The target is a winged helix-turn-helix transcriptional regulator from Alphaproteobacteria.

Target sequence: MSDSPPPPDDLFSVLTEIGIIHQLSSTAFERVLPDDMRLSHFTLLHHLARLGGGWSPARLASALQVTKGAITNTVKRMEAKGYVCVEPAPDDGRSKQVSLTPAGLARRNEALMMAVPALAPIAENISADEAAAALPFLTKLRTVFDKARD

Starting binder sequence: SEEEEEEVLEEMEETIAEEIRKVRRELRYLEREIERVERRKRRARRSSGGSGGSEEDEKELRRLKRLYILYQAFLDMLESQRMDIIRRIARRRQ

The predicted pose of the binder on its target:
Amino acid sequence: MSDSPPPPDDLFSVLTEIGIIHQLSSTAFERVLPDDMRLSHFTLLHHLARLGGGWSPARLASALQVTKGAITNTVKRMEAKGYVCVEPAPDDGRSKQVSLTPAGLARRNEALMMAVPALAPIAENISADEAAAALPFLTKLRTVFDKARD
Amino acid sequence: SEEEEEEVLEEMEETIAEEIRKVRRELRYLEREIERVERRKRRARRSSGGSGGSEEDEKELRRLKRLYILYQAFLDMLESQRMDIIRRIARRRQ
Repeated sequence: MSDSPPPPDDLFSVLTEIGIIHQLSSTAFERVLPDDMRLSHFTLLHHLARLGGGWSPARLASALQVTKGAITNTVKRMEAKGYVCVEPAPDDGRSKQVSLTPAGLARRNEALMMAVPALAPIAENISADEAAAALPFLTKLRTVFDKARD
Repeated sequence: SEEEEEEVLEEMEETIAEEIRKVRRELRYLEREIERVERRKRRARRSSGGSGGSEEDEKELRRLKRLYILYQAFLDMLESQRMDIIRRIARRRQ
């Protein structure tokens, strides 16, 4: 019934490809972002736009897979620009929550608008069917790594 | 406060509505450009006895159609976000 575990070369090759793709895609996306926006800034605004407000910095660090120091710096910069708001949580004043502002939403949407032309050459070579077929495996791999951290 | 949260949601709704209008304008532009290139291809095929159409026209058409698909996906995302915001505003007014 069970297959042998994949040989170390196959799994290691998958992880190597993921690392290379992450570096390549991050570099390409940063080139098309507005001059004053880093990928980390966009990632925070995009997360809040997709999922709503009410996120503590600790939960954001966990959700975005970055250090607490990195998320603290990103939140401070986005708050200074008026793109996020940091307030005490309504039910627990000891904790903080981060929310997107209308200016932050507009900025995130502007960044996406600027990125669309850069994605077109990549989309010519990768079909929607190919992307959809790969997603369950990548999701499973992420879940395995999440569980292994605990 | 509830009033401040509703004002923020209303501003967000207006912001995303404006972005939707911008994306729809881009989609209409792309529709016109796709039709223009397709008409040029049809004319060239008739003139050259069926061997018409330049490789450049084919490349341009593929590029325009991919941009259209990507902008349409972006529009769908914005419309979904707008509907979520509208529902949140309606719930608070209850």

Every structure and binding outcome here is a computed prediction, and none has been measured in an experiment.

Q: After the F74L substitution in the binder's second helix, does predicted binding go down?

A: No, it stays about level. F74 rests against the target's N109, L112 and M113. Leucine keeps L112 and M113 but lets go of N109, and binder Y71 loses touch with M113. An aromatic ring seems unnecessary for covering these two nonpolar residues. The starting sequence remains the working design.

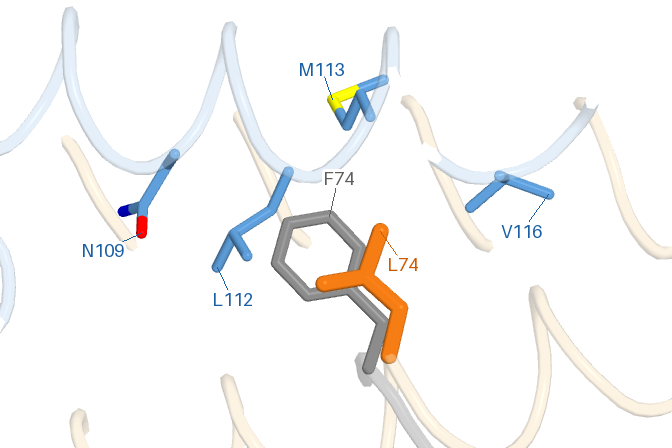
F74L beside target N109, L112, M113 and V116, with the old side chain in gray, the new one in orange and target residues in blue. Each close-up shows one of several predicted models, with close polar atoms joined by dashes; the text counts only contacts that most of the models share.

Q: Rate M12L, in the binder's first helix: is it predicted to help, hurt or be neutral?

A: It hurts. M12 lies across target L100, T101, P102 and L105, whereas the leucine candidate cannot be placed reliably on the target. Both side chains are hydrophobic, so methionine's reach and flexibility may be what suits this patch. M12 stays.

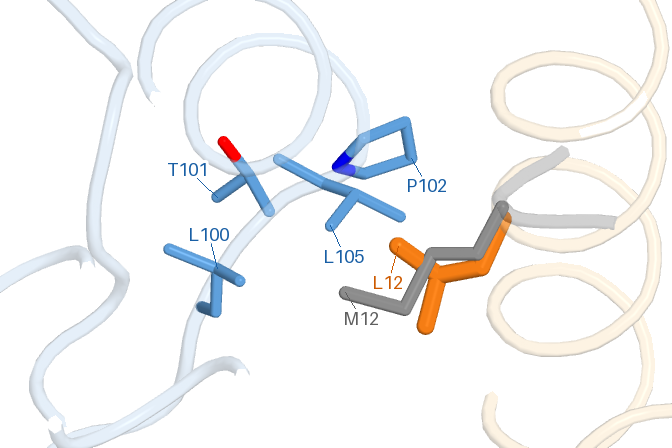
M12L with target L100, T101, P102 and L105.

Q: Is the R66Y candidate, changed in the second helix, expected to bind less well than the working design?

A: Yes, less well. R66 hydrogen-bonds to the backbone of target A123 and I126 and leans on A123 and E124. With tyrosine, the binder's position becomes uncertain. A broad, rigid ring may be hard to fit so close to the target's helix, and the substitution is dropped.

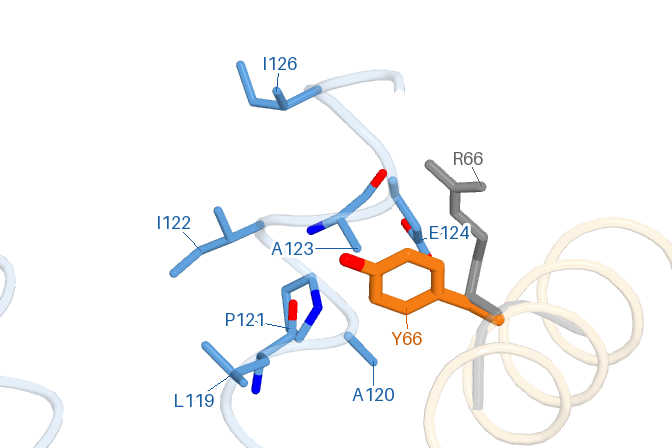
R66Y, laid onto the earlier design's pose, near target A120, A123, E124 and I126.

Q: With R66K at that same position, does modelled binding fall?

A: No, it holds about steady. Lysine, also long, flexible and positive, keeps the backbone hydrogen bond to target A123 and the packing against A123 and E124. The bond to I126 disappears, apparently at little cost. The working design is unchanged.

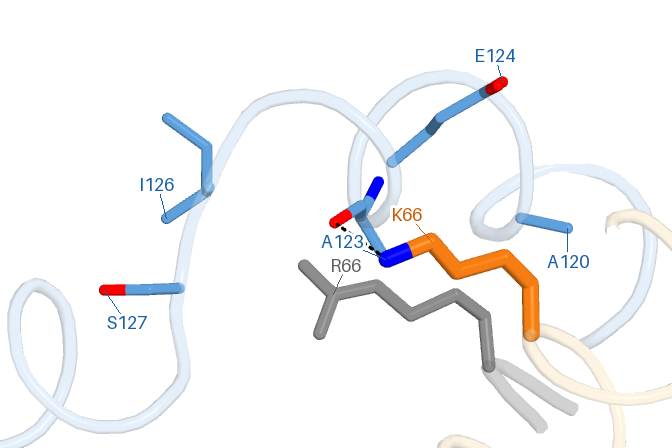
R66K near target A123, E124 and I126.

Q: How does L67K, in the second helix, rate in the prediction: helpful, harmful or neutral?

A: Harmful. L67 sits against target P117 and A120, and the lysine candidate has no dependable binding arrangement. Those nonpolar side chains offer a charged group no partner, which probably explains why leucine does better. L67 is retained.

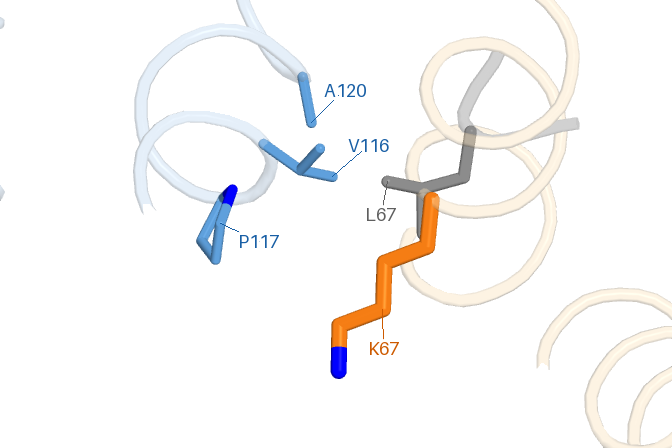
L67K with target V116, P117 and A120.

Q: Does the E11F candidate, changed in the first helix, have weaker predicted binding than the working design?

A: Yes, weaker. E11 touches only target P102. Aromatic rings often stack well on proline, yet here phenylalanine leaves the binder without a trustworthy placement. The ring's bulk may be awkward, though the contacts do not settle the cause. E11 stays.

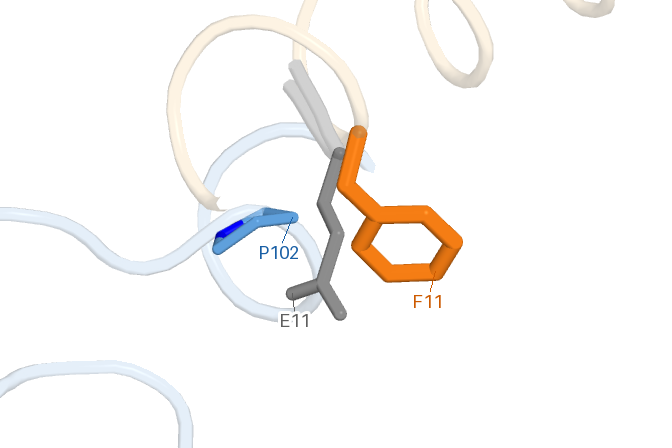
E11F next to target P102.

Q: After L70Y in the second helix, does computed binding drop?

A: Yes, it drops. L70 nestles among target V116, L119, A120 and A123, and no convincing complex emerges with tyrosine. This nonpolar surface probably suits a compact aliphatic side chain better than a longer ring tipped with a hydroxyl. Leucine is kept.

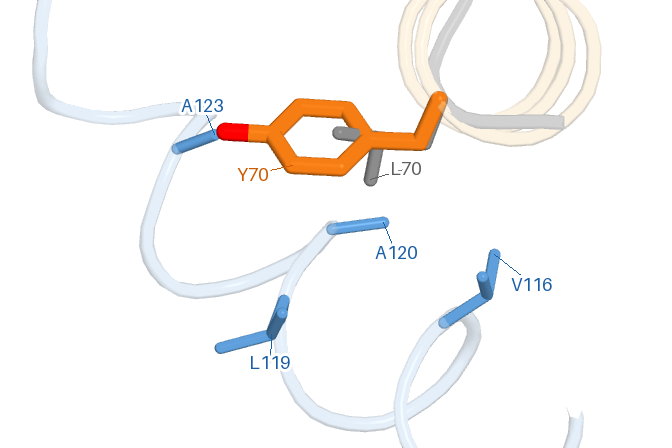
L70Y among target V116, L119, A120 and A123.

Q: Rate F74V for predicted binding: does it help, hurt or make no difference?

A: It hurts. Phenylalanine reaches target N109, L112 and M113, but with valine the binder's placement is in doubt. Since leucine is tolerated here, being hydrophobic is apparently not enough. Valine may be too short, and its branching next to the backbone is less comfortable in a helix. F74 remains.

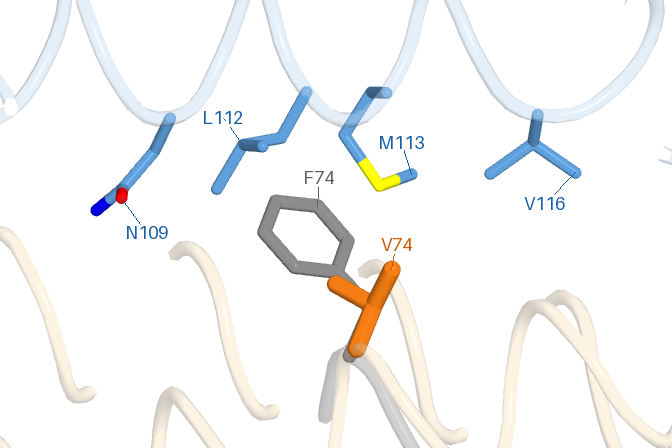
F74V with target N109, L112, M113 and V116.

Q: Is the T15V candidate, changed in the first helix, modelled to bind less well than the working design?

A: No, it binds better in the model. T15 touches only target A106, while valine meets P102 and L105 as well. The two side chains have nearly the same shape, with a methyl replacing threonine's hydroxyl, so the gain probably comes from matching a nonpolar surface with a fully nonpolar group. T15V enters the working design.

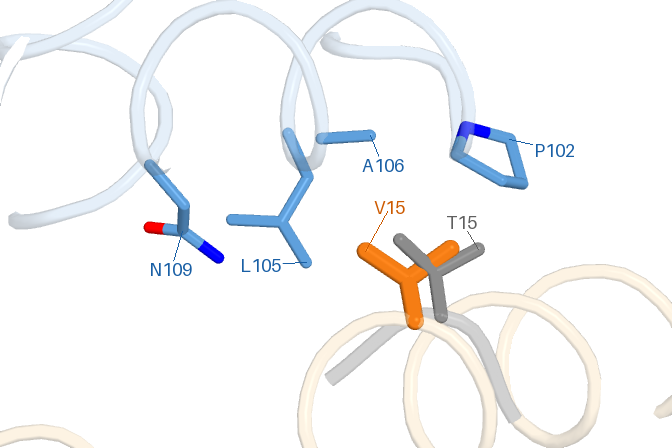
T15V with target P102, L105, A106 and N109.

Q: When R66A is added to the design carrying V15, does predicted binding go down?

A: No, it goes up instead. Alanine gives up arginine's hydrogen bonds to the backbone of target A123 and I126 but still packs against A123 and E124. With lysine level and tyrosine worse, a plausible reading is that space is limited: flexible chains can bend away, a ring cannot, and a small, helix-favoring residue fits most easily. The working design now carries T15V and R66A.

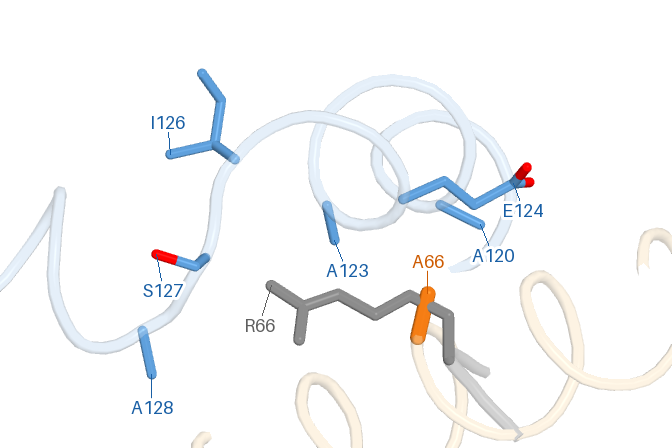
R66A near target A120, A123, E124 and I126.

Q: Is Y71F, in the second helix, computed to be helpful, harmful or neutral?

A: Neutral. Y71 lies against target M113 and V116. Phenylalanine keeps M113 and trades V116 for P117, while binder L70 also loses V116. The hydroxyl appears dispensable, as either ring can cover this nonpolar stretch. Y71 stays.

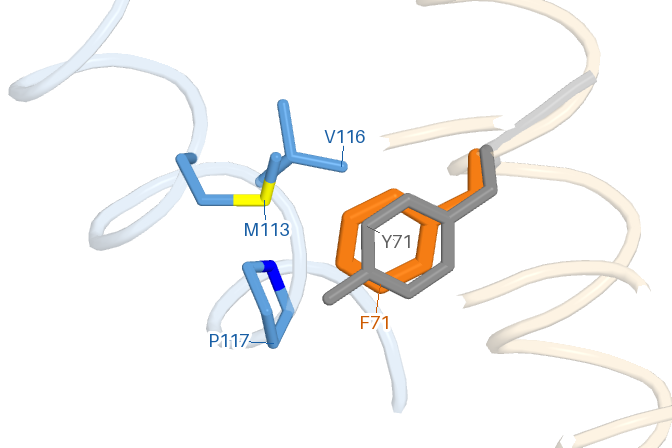
Y71F with target M113, V116 and P117.

Q: With V15 and A66 in place, is an L70Y candidate expected to bind less well than the working design?

A: Yes, less well. Tyrosine keeps leucine's contacts with target L119 and A123 but loses V116 and A120, and binder A66 comes away from A123. The larger side chain thus covers less of the target, suggesting that it props the helices apart. Having fared worse in both backgrounds, L70Y is left out.

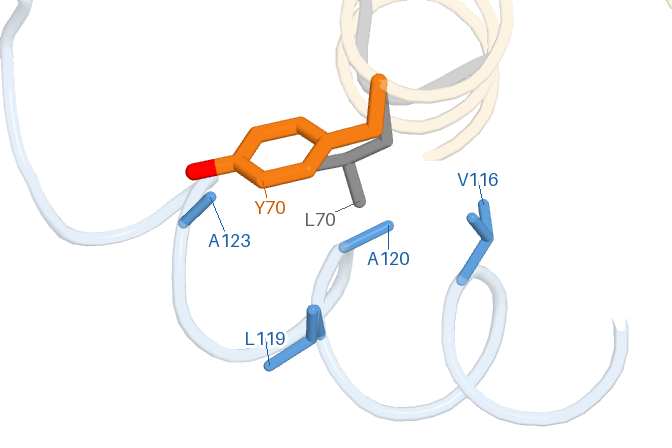
L70Y in the design carrying V15 and A66, with target V116, L119, A120 and A123.

Q: After E19D in the first helix, does modelled binding decline?

A: No, it stays roughly level. E19 packs against target N109, and the shorter aspartate keeps that contact while adding a hydrogen bond to it. Meanwhile binder Y71 loses M113. The changes may offset each other, or the new bond may simply be worth little in competition with water. E19 is retained.

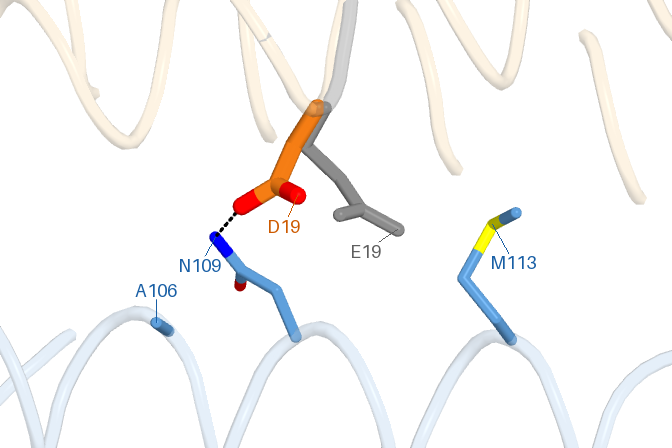
E19D with target A106, N109 and M113.

Q: Rate E11L: is it predicted to help, hurt or be neutral?

A: It is neutral. Leucine touches target P102 just as glutamate does and finds no further partner. The negative charge seems unnecessary, but a greasier side chain earns nothing. Together with the earlier phenylalanine result, this suggests a peripheral position that accepts moderate size more readily than a bulky ring. E11 stays.

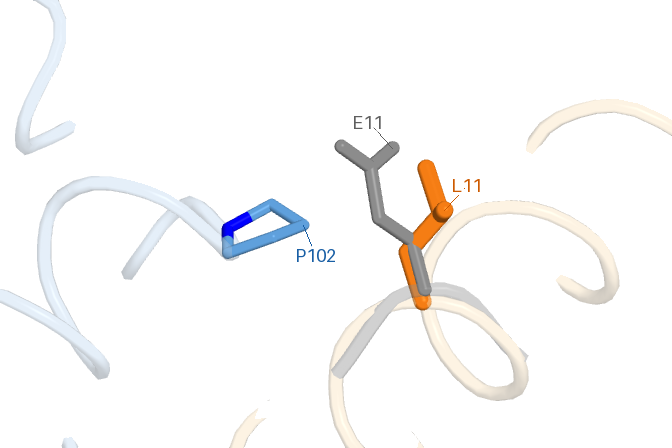
E11L next to target P102.

Q: Does the M12A candidate bind less well than the working design in the prediction?

A: Yes, less well. Methionine spans target L100, T101, P102 and L105, whereas alanine only grazes P102 and L105. Binder F74 picks up a contact with target N109, evidently too little to compensate. With leucine also worse, the patch seems to need a long, adaptable hydrophobic chain. M12 is kept.

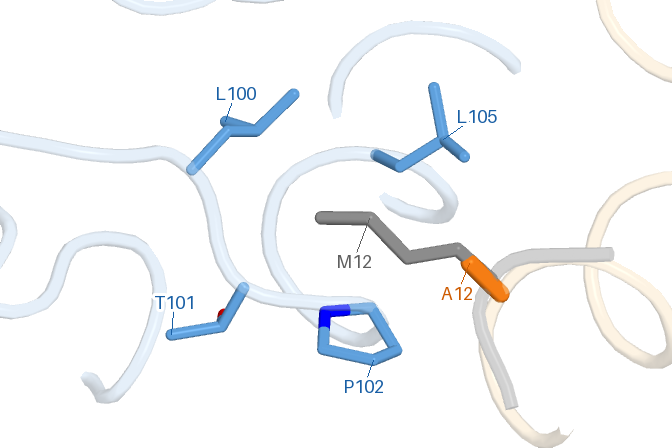
M12A with target L100, T101, P102 and L105.

Q: After R62F in the second helix, does computed binding go down?

A: Yes, it goes down. R62 only brushes target E124, and phenylalanine makes no lasting contact with the target. Binder R63 now touches E124, while binder L70 loses V116. The substitution may sacrifice a loose charge attraction and leave a hydrophobic ring exposed, though such faint contacts cannot firmly explain the result. R62 remains.

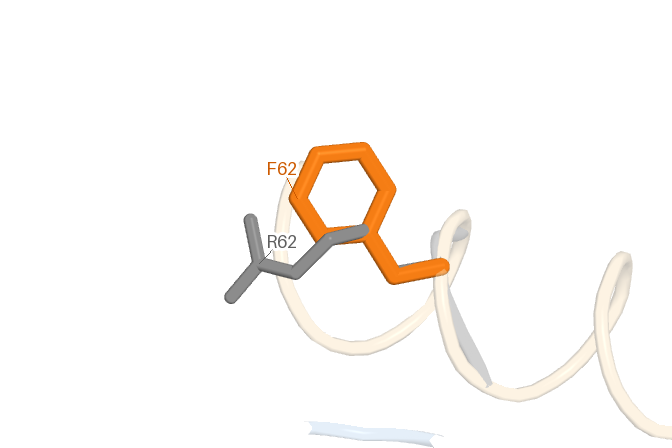
R62F, with the old binder laid onto the new pose and no target residue close enough to be drawn.

Q: How does Q81D, in the second helix, rate for predicted binding: helpful, harmful or neutral?

A: Helpful. Q81 hydrogen-bonds to target R108, while aspartate forms salt bridges with both R108 and R50. Binder M77 also gains a contact with R50, and binder M12 loses T101. Placing a negative charge between two positive arginines is the likely source of the gain. Q81D joins the working design.

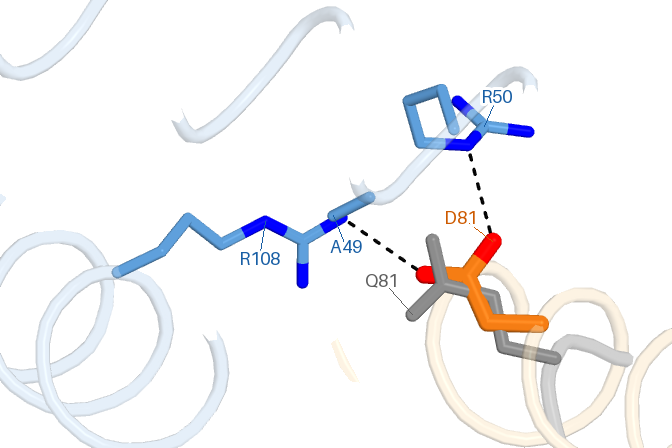
Q81D with target A49, R50 and R108.

The best design overall combines T15V, R66A and Q81D. It is predicted to bind far better than the starting design, and its interface is modelled with confidence.

Final binder sequence: SEEEEEEVLEEMEEVIAEEIRKVRRELRYLEREIERVERRKRRARRSSGGSGGSEEDEKELRRLKALYILYQAFLDMLESDRMDIIRRIARRRQ

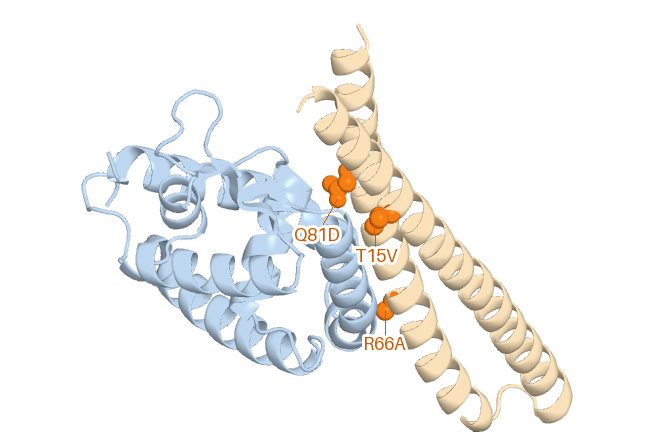
The whole final complex, with the target in pale blue, the binder in pale orange and the side chains that differ from the start as orange spheres.

For this target, the predictions favor two binder helices presenting well-fitted nonpolar side chains, supported by a well-placed negative charge. On the first helix, they favor methionine at 12 against target L100, P102 and L105, with valine at 15 against L105 and A106. Binder V8 and I16 also touch this patch, although neither is varied here.

On the second helix, the predictions favor leucines at 67 and 70 along the target surface from V116 to A123, and a small alanine at 66 facing A120, A123 and E124. Position 71 accepts tyrosine or phenylalanine near target M113, and position 74 accepts phenylalanine or leucine over L112 and M113. Aspartate at 81 pairs with the target's R50 and R108, with binder M77 packing alongside.

The predictions disfavor the aromatic rings tried at binder positions 11, 62, 66 and 70, lysine at 67, valine at 74, and leucine or alanine at 12. Hydrogen bonds alone are a poor guide, since adding one at 19 leaves predicted binding level, while the alanine that gives them up at 66 improves it.